# Shaping a nanobody against gamma-glutamylcyclotransferase

The target, a gamma-glutamylcyclotransferase from Ditrysia: MKMYEPDTFLYYSYGANLLTSRIHMHNPTAEFLSIARLDNYRLDFITYSKFWGGPTGTLVPTANAHVWGAIWRLHINDMTSLDAQKLVEVKKYYIKYVKVLTPYMGTFLCRAYIQTVNPLPRSDNDVIPIENWPSRTYKKVIILGALEHGLPNYYIEYLKKLKHNGEEAYWRAACLLKRYSENEPCQCRVPGRIPRRPLKLDMNMLRNKKVEKINILKNNIYLQ

The starting nanobody: QVQLQESGGGLVQAGGSLRLSCAASGRTSRLGNMGWFRQAPGKEREFVAAVTRSGRFTYNADSVKGRFTISRDNAKNTVSLQMNSLKPEDTAVYYCAAMLPNYLRAGHFIYWGQGTQVTVSS

Backbone model:
Amino acid sequence: MKMYEPDTFLYYSYGANLLTSRIHMHNPTAEFLSIARLDNYRLDFITYSKFWGGPTGTLVPTANAHVWGAIWRLHINDMTSLDAQKLVEVKKYYIKYVKVLTPYMGTFLCRAYIQTVNPLPRSDNDVIPIENWPSRTYKKVIILGALEHGLPNYYIEYLKKLKHNGEEAYWRAACLLKRYSENEPCQCRVPGRIPRRPLKLDMNMLRNKKVEKINILKNNIYLQ
Amino acid sequence: QVQLQESGGGLVQAGGSLRLSCAASGRTSRLGNMGWFRQAPGKEREFVAAVTRSGRFTYNADSVKGRFTISRDNAKNTVSLQMNSLKPEDTAVYYCAAMLPNYLRAGHFIYWGQGTQVTVSS
């Protein structure tokens, strides 16, 4: 194996591409290297995705917080496909190289994707606003990927506590992801079923929502 | 469920070479990435090198870069570590380790061998 590998690159995933069956849908060369922690960022969600039925993941610079994810090694031929999946050309996401820490192999510099329109930093008492809640399907895919790779239990519990908007991904996408993630026949309805529409927020829902008082970012500090 | 056995350790003079081998047995289809770690007396175990499940990509610690080469033969279920230009500070017990595949909640090295002693004399 050559010391330099110019035909490959490292990618840090923290969202749906944590799940192997998902990343392999469009990036078949992806090989898992390790789980890794990204310090001084937090996981957040913004910018609606019709495919997912809700906002998708992003990274927000946040002192003393962290994110867990996976390092993938991909062939350079998949870089264009990955950038296209992230809609880089239309500037939904931009590319940033981040240093991530692995439990056993030290640090790596990895290609990561951050949304161009990003949430502002939040205080310790702030919660993700209801308009930024991911879909039920998107949250499930993130948790399945986290379980697949054995992300730390405290982080998986944090992911389970994230609120969601009650929507499912477009039925065809949910069916495909279930087949990949559970290795079982698709249980979706036949083609022609009316797709589930995104939940529209109203101001009465916002006024009636309780603010989550548990600051999950501070809990993460104690477990590191 | 998986057993790892190291071999090839021993005494060698500084500047010399050794080749370590790690044989995997049991349910070897459940192995993901594999690697070598080492532990010198009074020190913490440290990463030496790793190779992906496919065998195509390798990673070395900075302290051994350019001197050690990890390789993997999936047909023989073995991982090898070629150690060249050995130094006294390479003296340690060397451990073979393996991860589970991704679909089995792998993310850490779960399987460990018993270790093989490498001693480099000046």

The site spans a target strand carrying Glu31, Phe32 and Leu33, a loop carrying Tyr104 and Met105, and a helix ending at Glu148 and His149. The nanobody's binding loops CDR1 and CDR2 meet the strand, its framework covers the target loop, and CDR3 follows the helix end. Numbering is sequential, without an antibody scheme.

All structures and outcomes here are computed predictions, with nothing measured in a lab. Each variant is built on, and compared with, the best design so far: the reference.

## CDR2 and CDR3 at the target's glutamates

Is Ser54→Asp in CDR2 an upgrade over the starting design?

Result: No, it is predicted to be a large downgrade. Ser54 hydrogen-bonds to target Glu31, whereas the variant has no reliable docked position. Repulsion between two carboxylates is a likely cause.

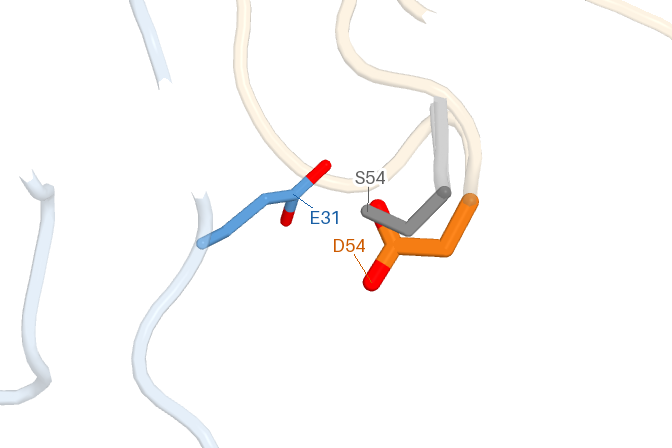
Ser54→Asp beside target Glu31, with the old side chain gray, the new one orange and target residues blue. Only one of the repeated predictions is pictured each time, with dashes for its possible hydrogen bonds; only those that persist from model to model count as bonds in the text.

Does Arg105→Asn in CDR3 loosen the binder's hold?

Result: No, the predicted hold is firmer, and this becomes the reference. Arg105 makes a backbone hydrogen bond with target Glu148, while asparagine only grazes the helix end in a shifted pose. These contacts do not explain the gain.

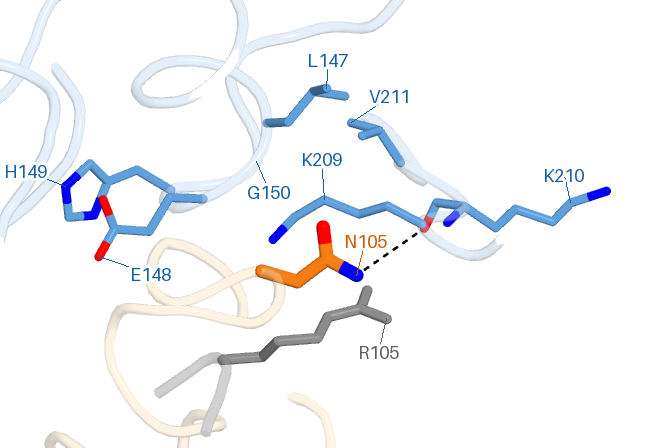
Arg105→Asn near target Leu147, Glu148, His149 and Gly150.

Where does Ser54→Arg/Arg56→Asn in CDR2 stand against the reference?

Result: Far behind in predicted binding. The binder shifts, Ser54's hydrogen bond to target Glu31 disappears, and both new residues merely brush that glutamate. Losing serine may matter, but the two effects cannot be separated.

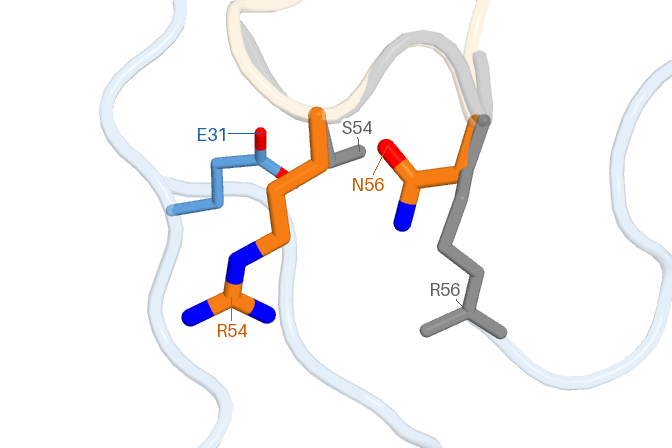
Ser54→Arg/Arg56→Asn at target Glu31, with the old binder overlaid on the new pose.

Does Thr52→His in CDR2 improve on the reference?

Result: No, modelled binding is much worse. Thr52 also hydrogen-bonds to target Glu31, and with histidine no dependable pose emerges. The ring may be too bulky for a spot that suits a small hydroxyl.

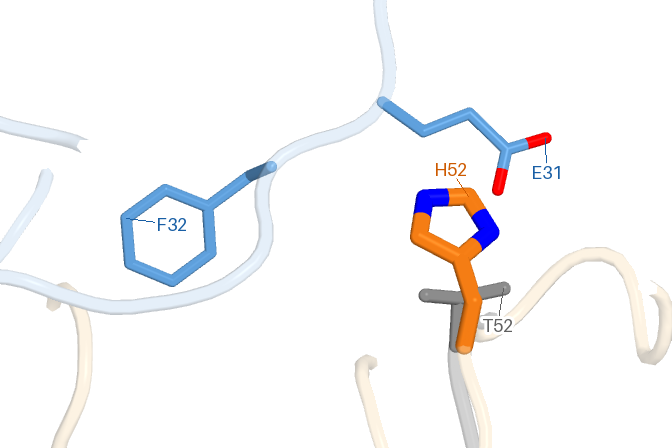
Thr52→His, laid onto the earlier pose, near target Glu31 and Phe32.

## CDR3 along the helix end

Does His108→Tyr weaken the binder's grip?

Result: No, the computed grip strengthens, and the mutation is kept. Like histidine, tyrosine lies against target Gly150 and hydrogen-bonds to its backbone, but it also reaches target Ile35. The pose shifts, and binder Phe109 gains a backbone hydrogen bond to target Tyr104. Covering more nonpolar surface plausibly helps.

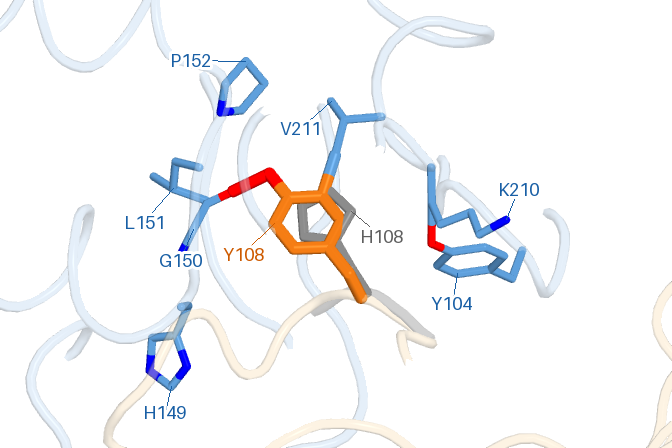
His108→Tyr in the new pose, near target Tyr104, Gly150 and Pro152.

How does Asn102→Lys/Tyr103→Gly compare with the reference?

Result: It is ahead in the prediction, and both mutations carry forward. The old residues scarcely meet target Glu148; now Lys102 rests against it and Gly103 bonds to it, backbone to backbone. Positive charge and flexibility may both suit this acidic spot, though neither is tested alone.

As the pose moves, binder Ala106 gains contact with target His149, and binder Tyr108 with target Pro103. The previous reference's backbone bonds from Asn105 and Ala106 to target Glu148 go, as does Arg56's salt bridge to target Glu31.

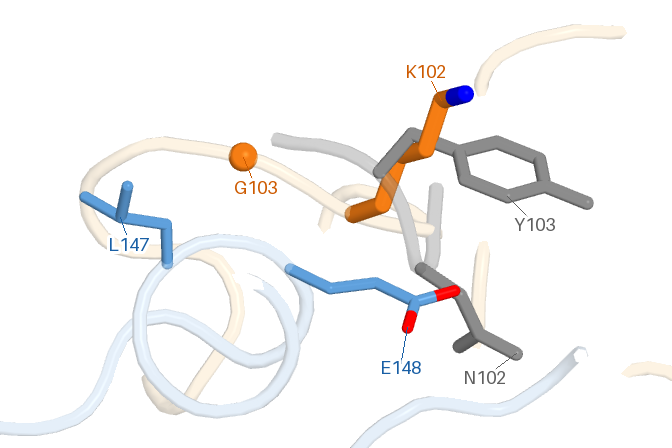
Asn102→Lys/Tyr103→Gly in the new pose, beside target Leu147 and Glu148.

Is Gly103→Pro in the binder a step up?

Result: No, it is a large predicted step down. The backbone bond to target Glu148 is lost and the binder shifts. Proline has no amide hydrogen and restricts backbone shape, either of which could be responsible.

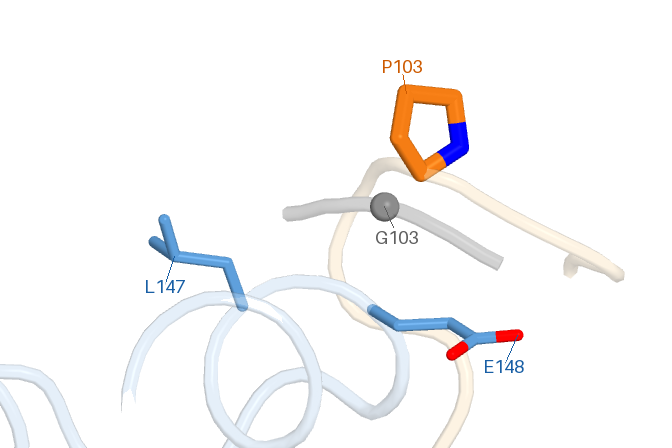
Gly103→Pro beside target Leu147 and Glu148.

## Around the target's strands

Does Thr58→Leu in CDR2 reduce the hold?

Result: Yes, the modelled hold is reduced. Threonine has no stable target contact, and leucine only skims target Tyr4. Neighboring binder Tyr59 stops packing against target Arg73, suggesting an indirect cost.

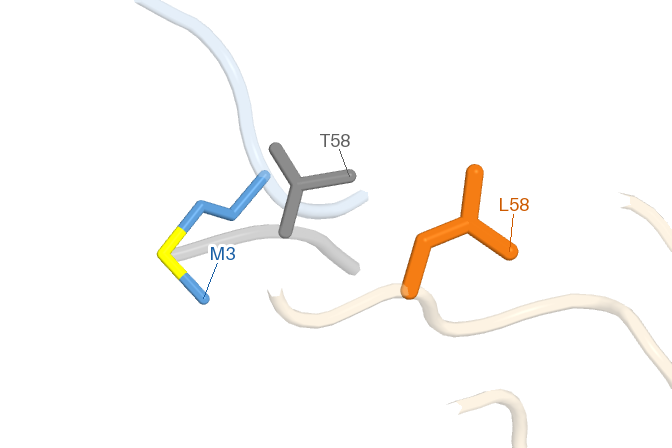
Thr58→Leu near target Met3.

Where does Tyr59→Arg in CDR2 place?

Result: Behind the reference in predicted binding. Tyrosine nestles against target Leu33, Arg73 and Phe108 and hydrogen-bonds to Arg73. Arginine keeps the Phe108 contact but bonds instead to the backbone of target Met105 and Thr107. Binder Arg56 ends up near the like-charged Arg73, and binder Asn33 loses its bond to target Phe32; both may hurt.

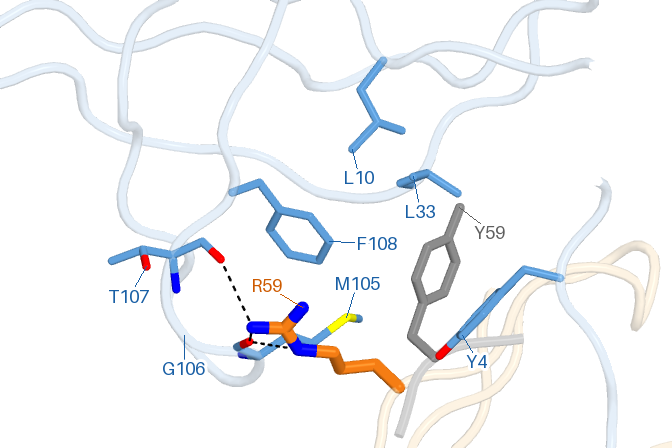
Tyr59→Arg among target Leu33, Met105, Thr107 and Phe108.

Is Gly107→Asn in CDR3 an upgrade?

Result: No, the computed downgrade is large. Glycine pairs its backbone with that of target His149. Asparagine still bonds to that backbone and adds packing against target Phe32 and His149, but the pose shifts and binder Tyr108 leaves target Pro103. Making room for a side chain probably displaces the loop.

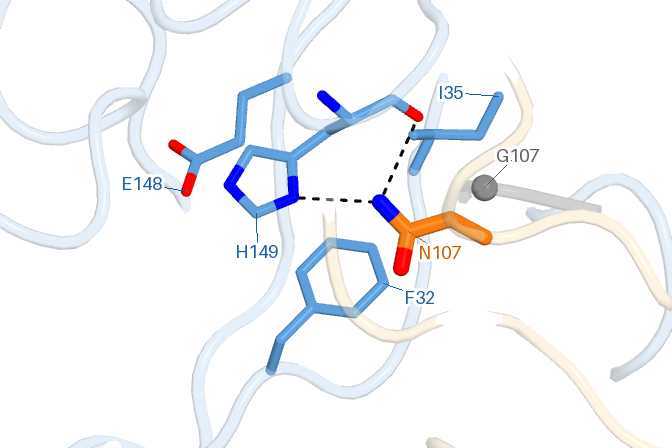
Gly107→Asn in the new pose, near target Phe32, Ile35 and His149.

Does Asn33→Tyr in CDR1 loosen the grip?

Result: Yes, the predicted grip is far weaker. Asparagine hydrogen-bonds to the backbone of target Phe32 and Leu33, while the tyrosine variant cannot be placed with confidence. A large ring is unlikely to reproduce a compact amide's fit against a strand.

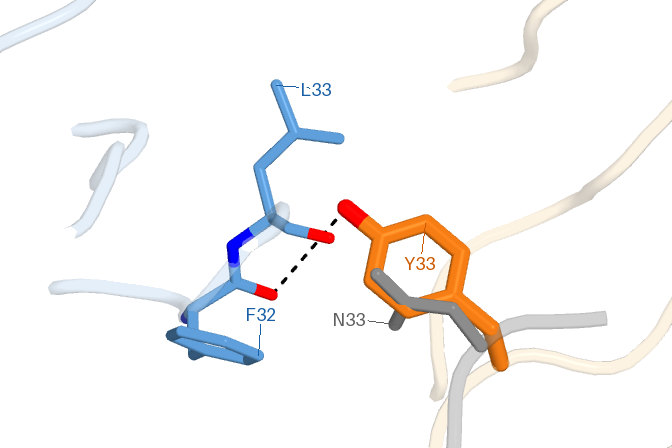
Asn33→Tyr beside target Phe32 and Leu33.

Where does Tyr59→Gln in CDR2 stand?

Result: About level with the reference in modelled binding. Glutamine gives up packing on target Leu33 and Arg73, but retains the Arg73 hydrogen bond and the contact with target Phe108. Since the arginine variant lacks that bond, it may matter more than the ring.

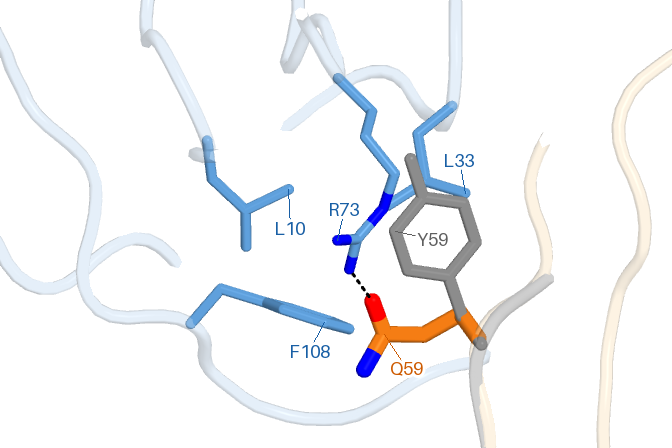
Tyr59→Gln in the new pose, among target Leu33, Arg73 and Phe108.

## CDR3 between helix and loop

Is binder Tyr108→Arg an improvement?

Result: No, predicted binding is worse. Tyrosine lies against target Ile35, Pro103 and Tyr104, whereas arginine only grazes target His149 and Gly150. Binder Lys102 and Gly103 also lose their contacts with target Glu148, although Ala106 regains a backbone bond there. A charged chain seems ill suited to tyrosine's largely nonpolar patch.

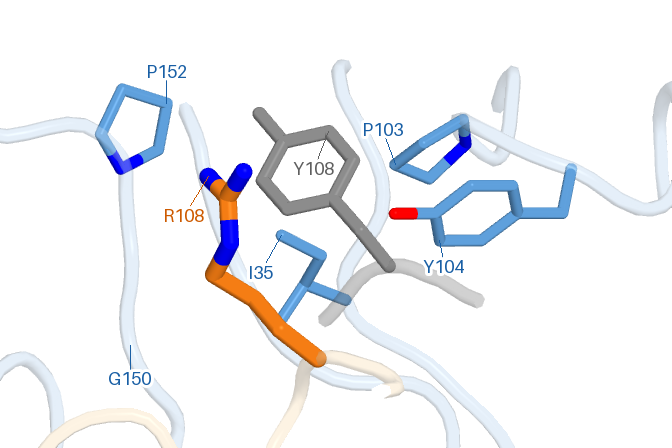
Tyr108→Arg near target Ile35, Pro103, Tyr104 and Gly150.

Does Ala106→Gln/Tyr108→Gly weaken the binder's hold?

Result: Yes, the computed hold drops sharply. Alanine's packing on target His149 and tyrosine's on the nonpolar patch both go. The pose shifts, and binder Phe109 loses its bond to target Tyr104. Either mutation could contribute.

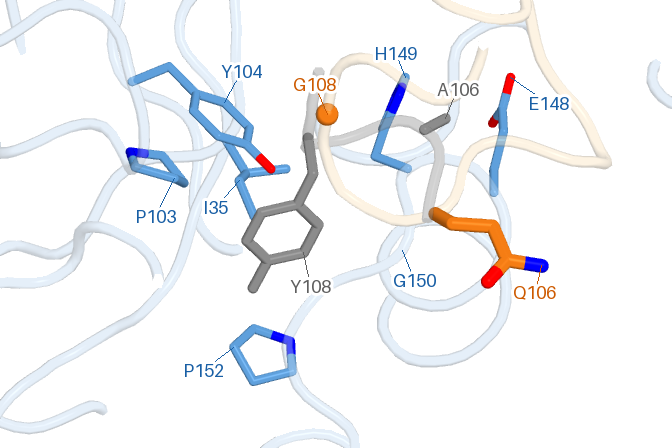
Ala106→Gln/Tyr108→Gly near target Ile35, Tyr104, His149 and Gly150.

How does binder Leu104→Pro/Ile110→Val compare with the reference?

Result: Roughly level in the prediction. Leucine and proline alike just brush target Leu147, and neither residue at 110 makes lasting contact, which may explain the tolerance. The shifted pose restores binder Arg56's salt bridge to target Glu31 without evident benefit.

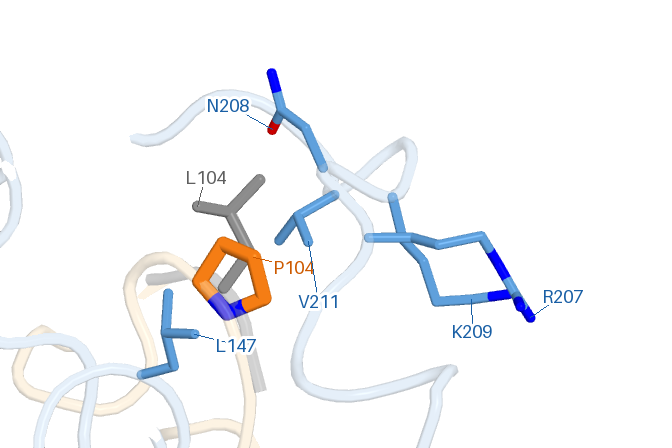
Leu104→Pro in the new pose, near target Leu147 and Lys209.

Is binder Ala106→Tyr a step up?

Result: No, modelled binding falls a long way. Alanine contacts target His149, and tyrosine adds target Phe32 and Glu148. However, the binder moves: its Lys102 and Gly103 release Glu148, and its Tyr108 leaves target Pro103. The extra bulk appears to unseat the surrounding loop.

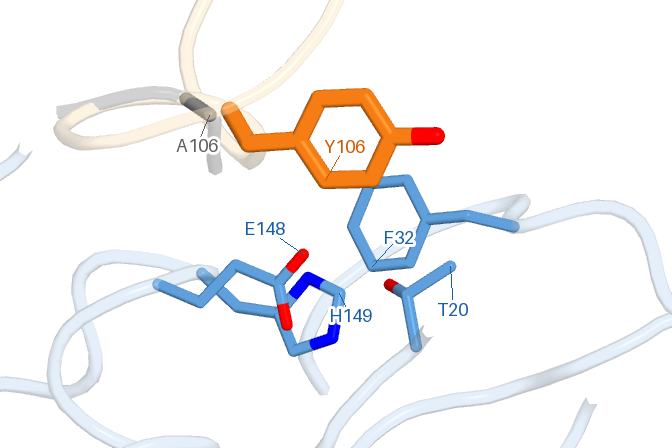
Ala106→Tyr in the new pose, beside target Phe32, Glu148 and His149.

Does Leu104→Pro alone reduce the binder's hold?

Result: No, the predicted hold is essentially unchanged, and the reference stays. Contact with target Leu147 remains marginal, and binder Arg56 again regains its salt bridge to target Glu31 without an overall gain.

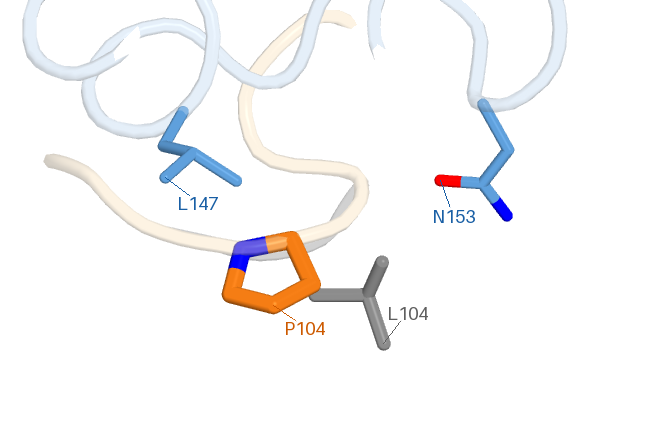
Leu104→Pro near target Leu147 and Asn153.

## The whole interface

The best design carries Asn102→Lys/Tyr103→Gly/Arg105→Asn/His108→Tyr. It has a confidently modelled interface and is predicted to bind far better than the start.

Its sequence: QVQLQESGGGLVQAGGSLRLSCAASGRTSRLGNMGWFRQAPGKEREFVAAVTRSGRFTYNADSVKGRFTISRDNAKNTVSLQMNSLKPEDTAVYYCAAMLPKGLNAGYFIYWGQGTQVTVSS

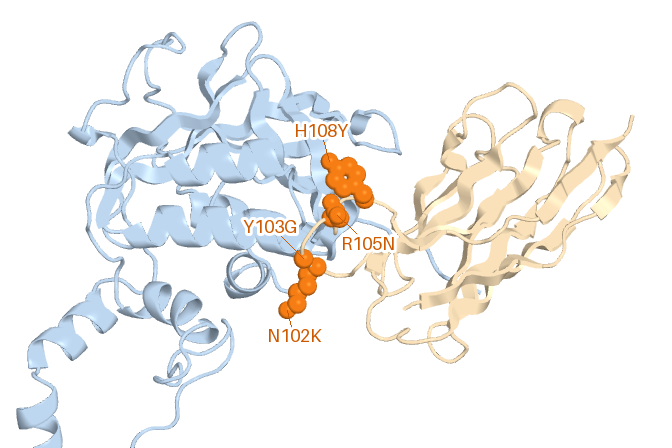
The final complex, with the target pale blue, the binder pale orange and changed side chains as orange spheres.

At the target's strand, the predictions favor small polar binder residues: Asn33 for the backbone, and the hydroxyls of Thr52 and Ser54 for target Glu31. Binder position 59 accepts tyrosine or glutamine, both hydrogen-bonding to target Arg73. Binder Phe37, Phe47 and Phe109 surround target Tyr104, and binder Phe57 covers target Glu31 and Arg73, though these rings remain untested.

In CDR3, the predictions favor Lys102 paired with Gly103 against target Glu148, asparagine at 105, small Ala106 and Gly107 against target His149, and tyrosine at 108 on the nonpolar patch. Binder positions 104 and 110 tolerate the substitutions tried.

They argue against an acid at binder position 54, bulk at 33, 52, 106 or 107, leucine at 58, proline at 103, and arginine at 59 or 108. On this target, extra local contacts are not expected to pay if they pull the rest of CDR3 out of place.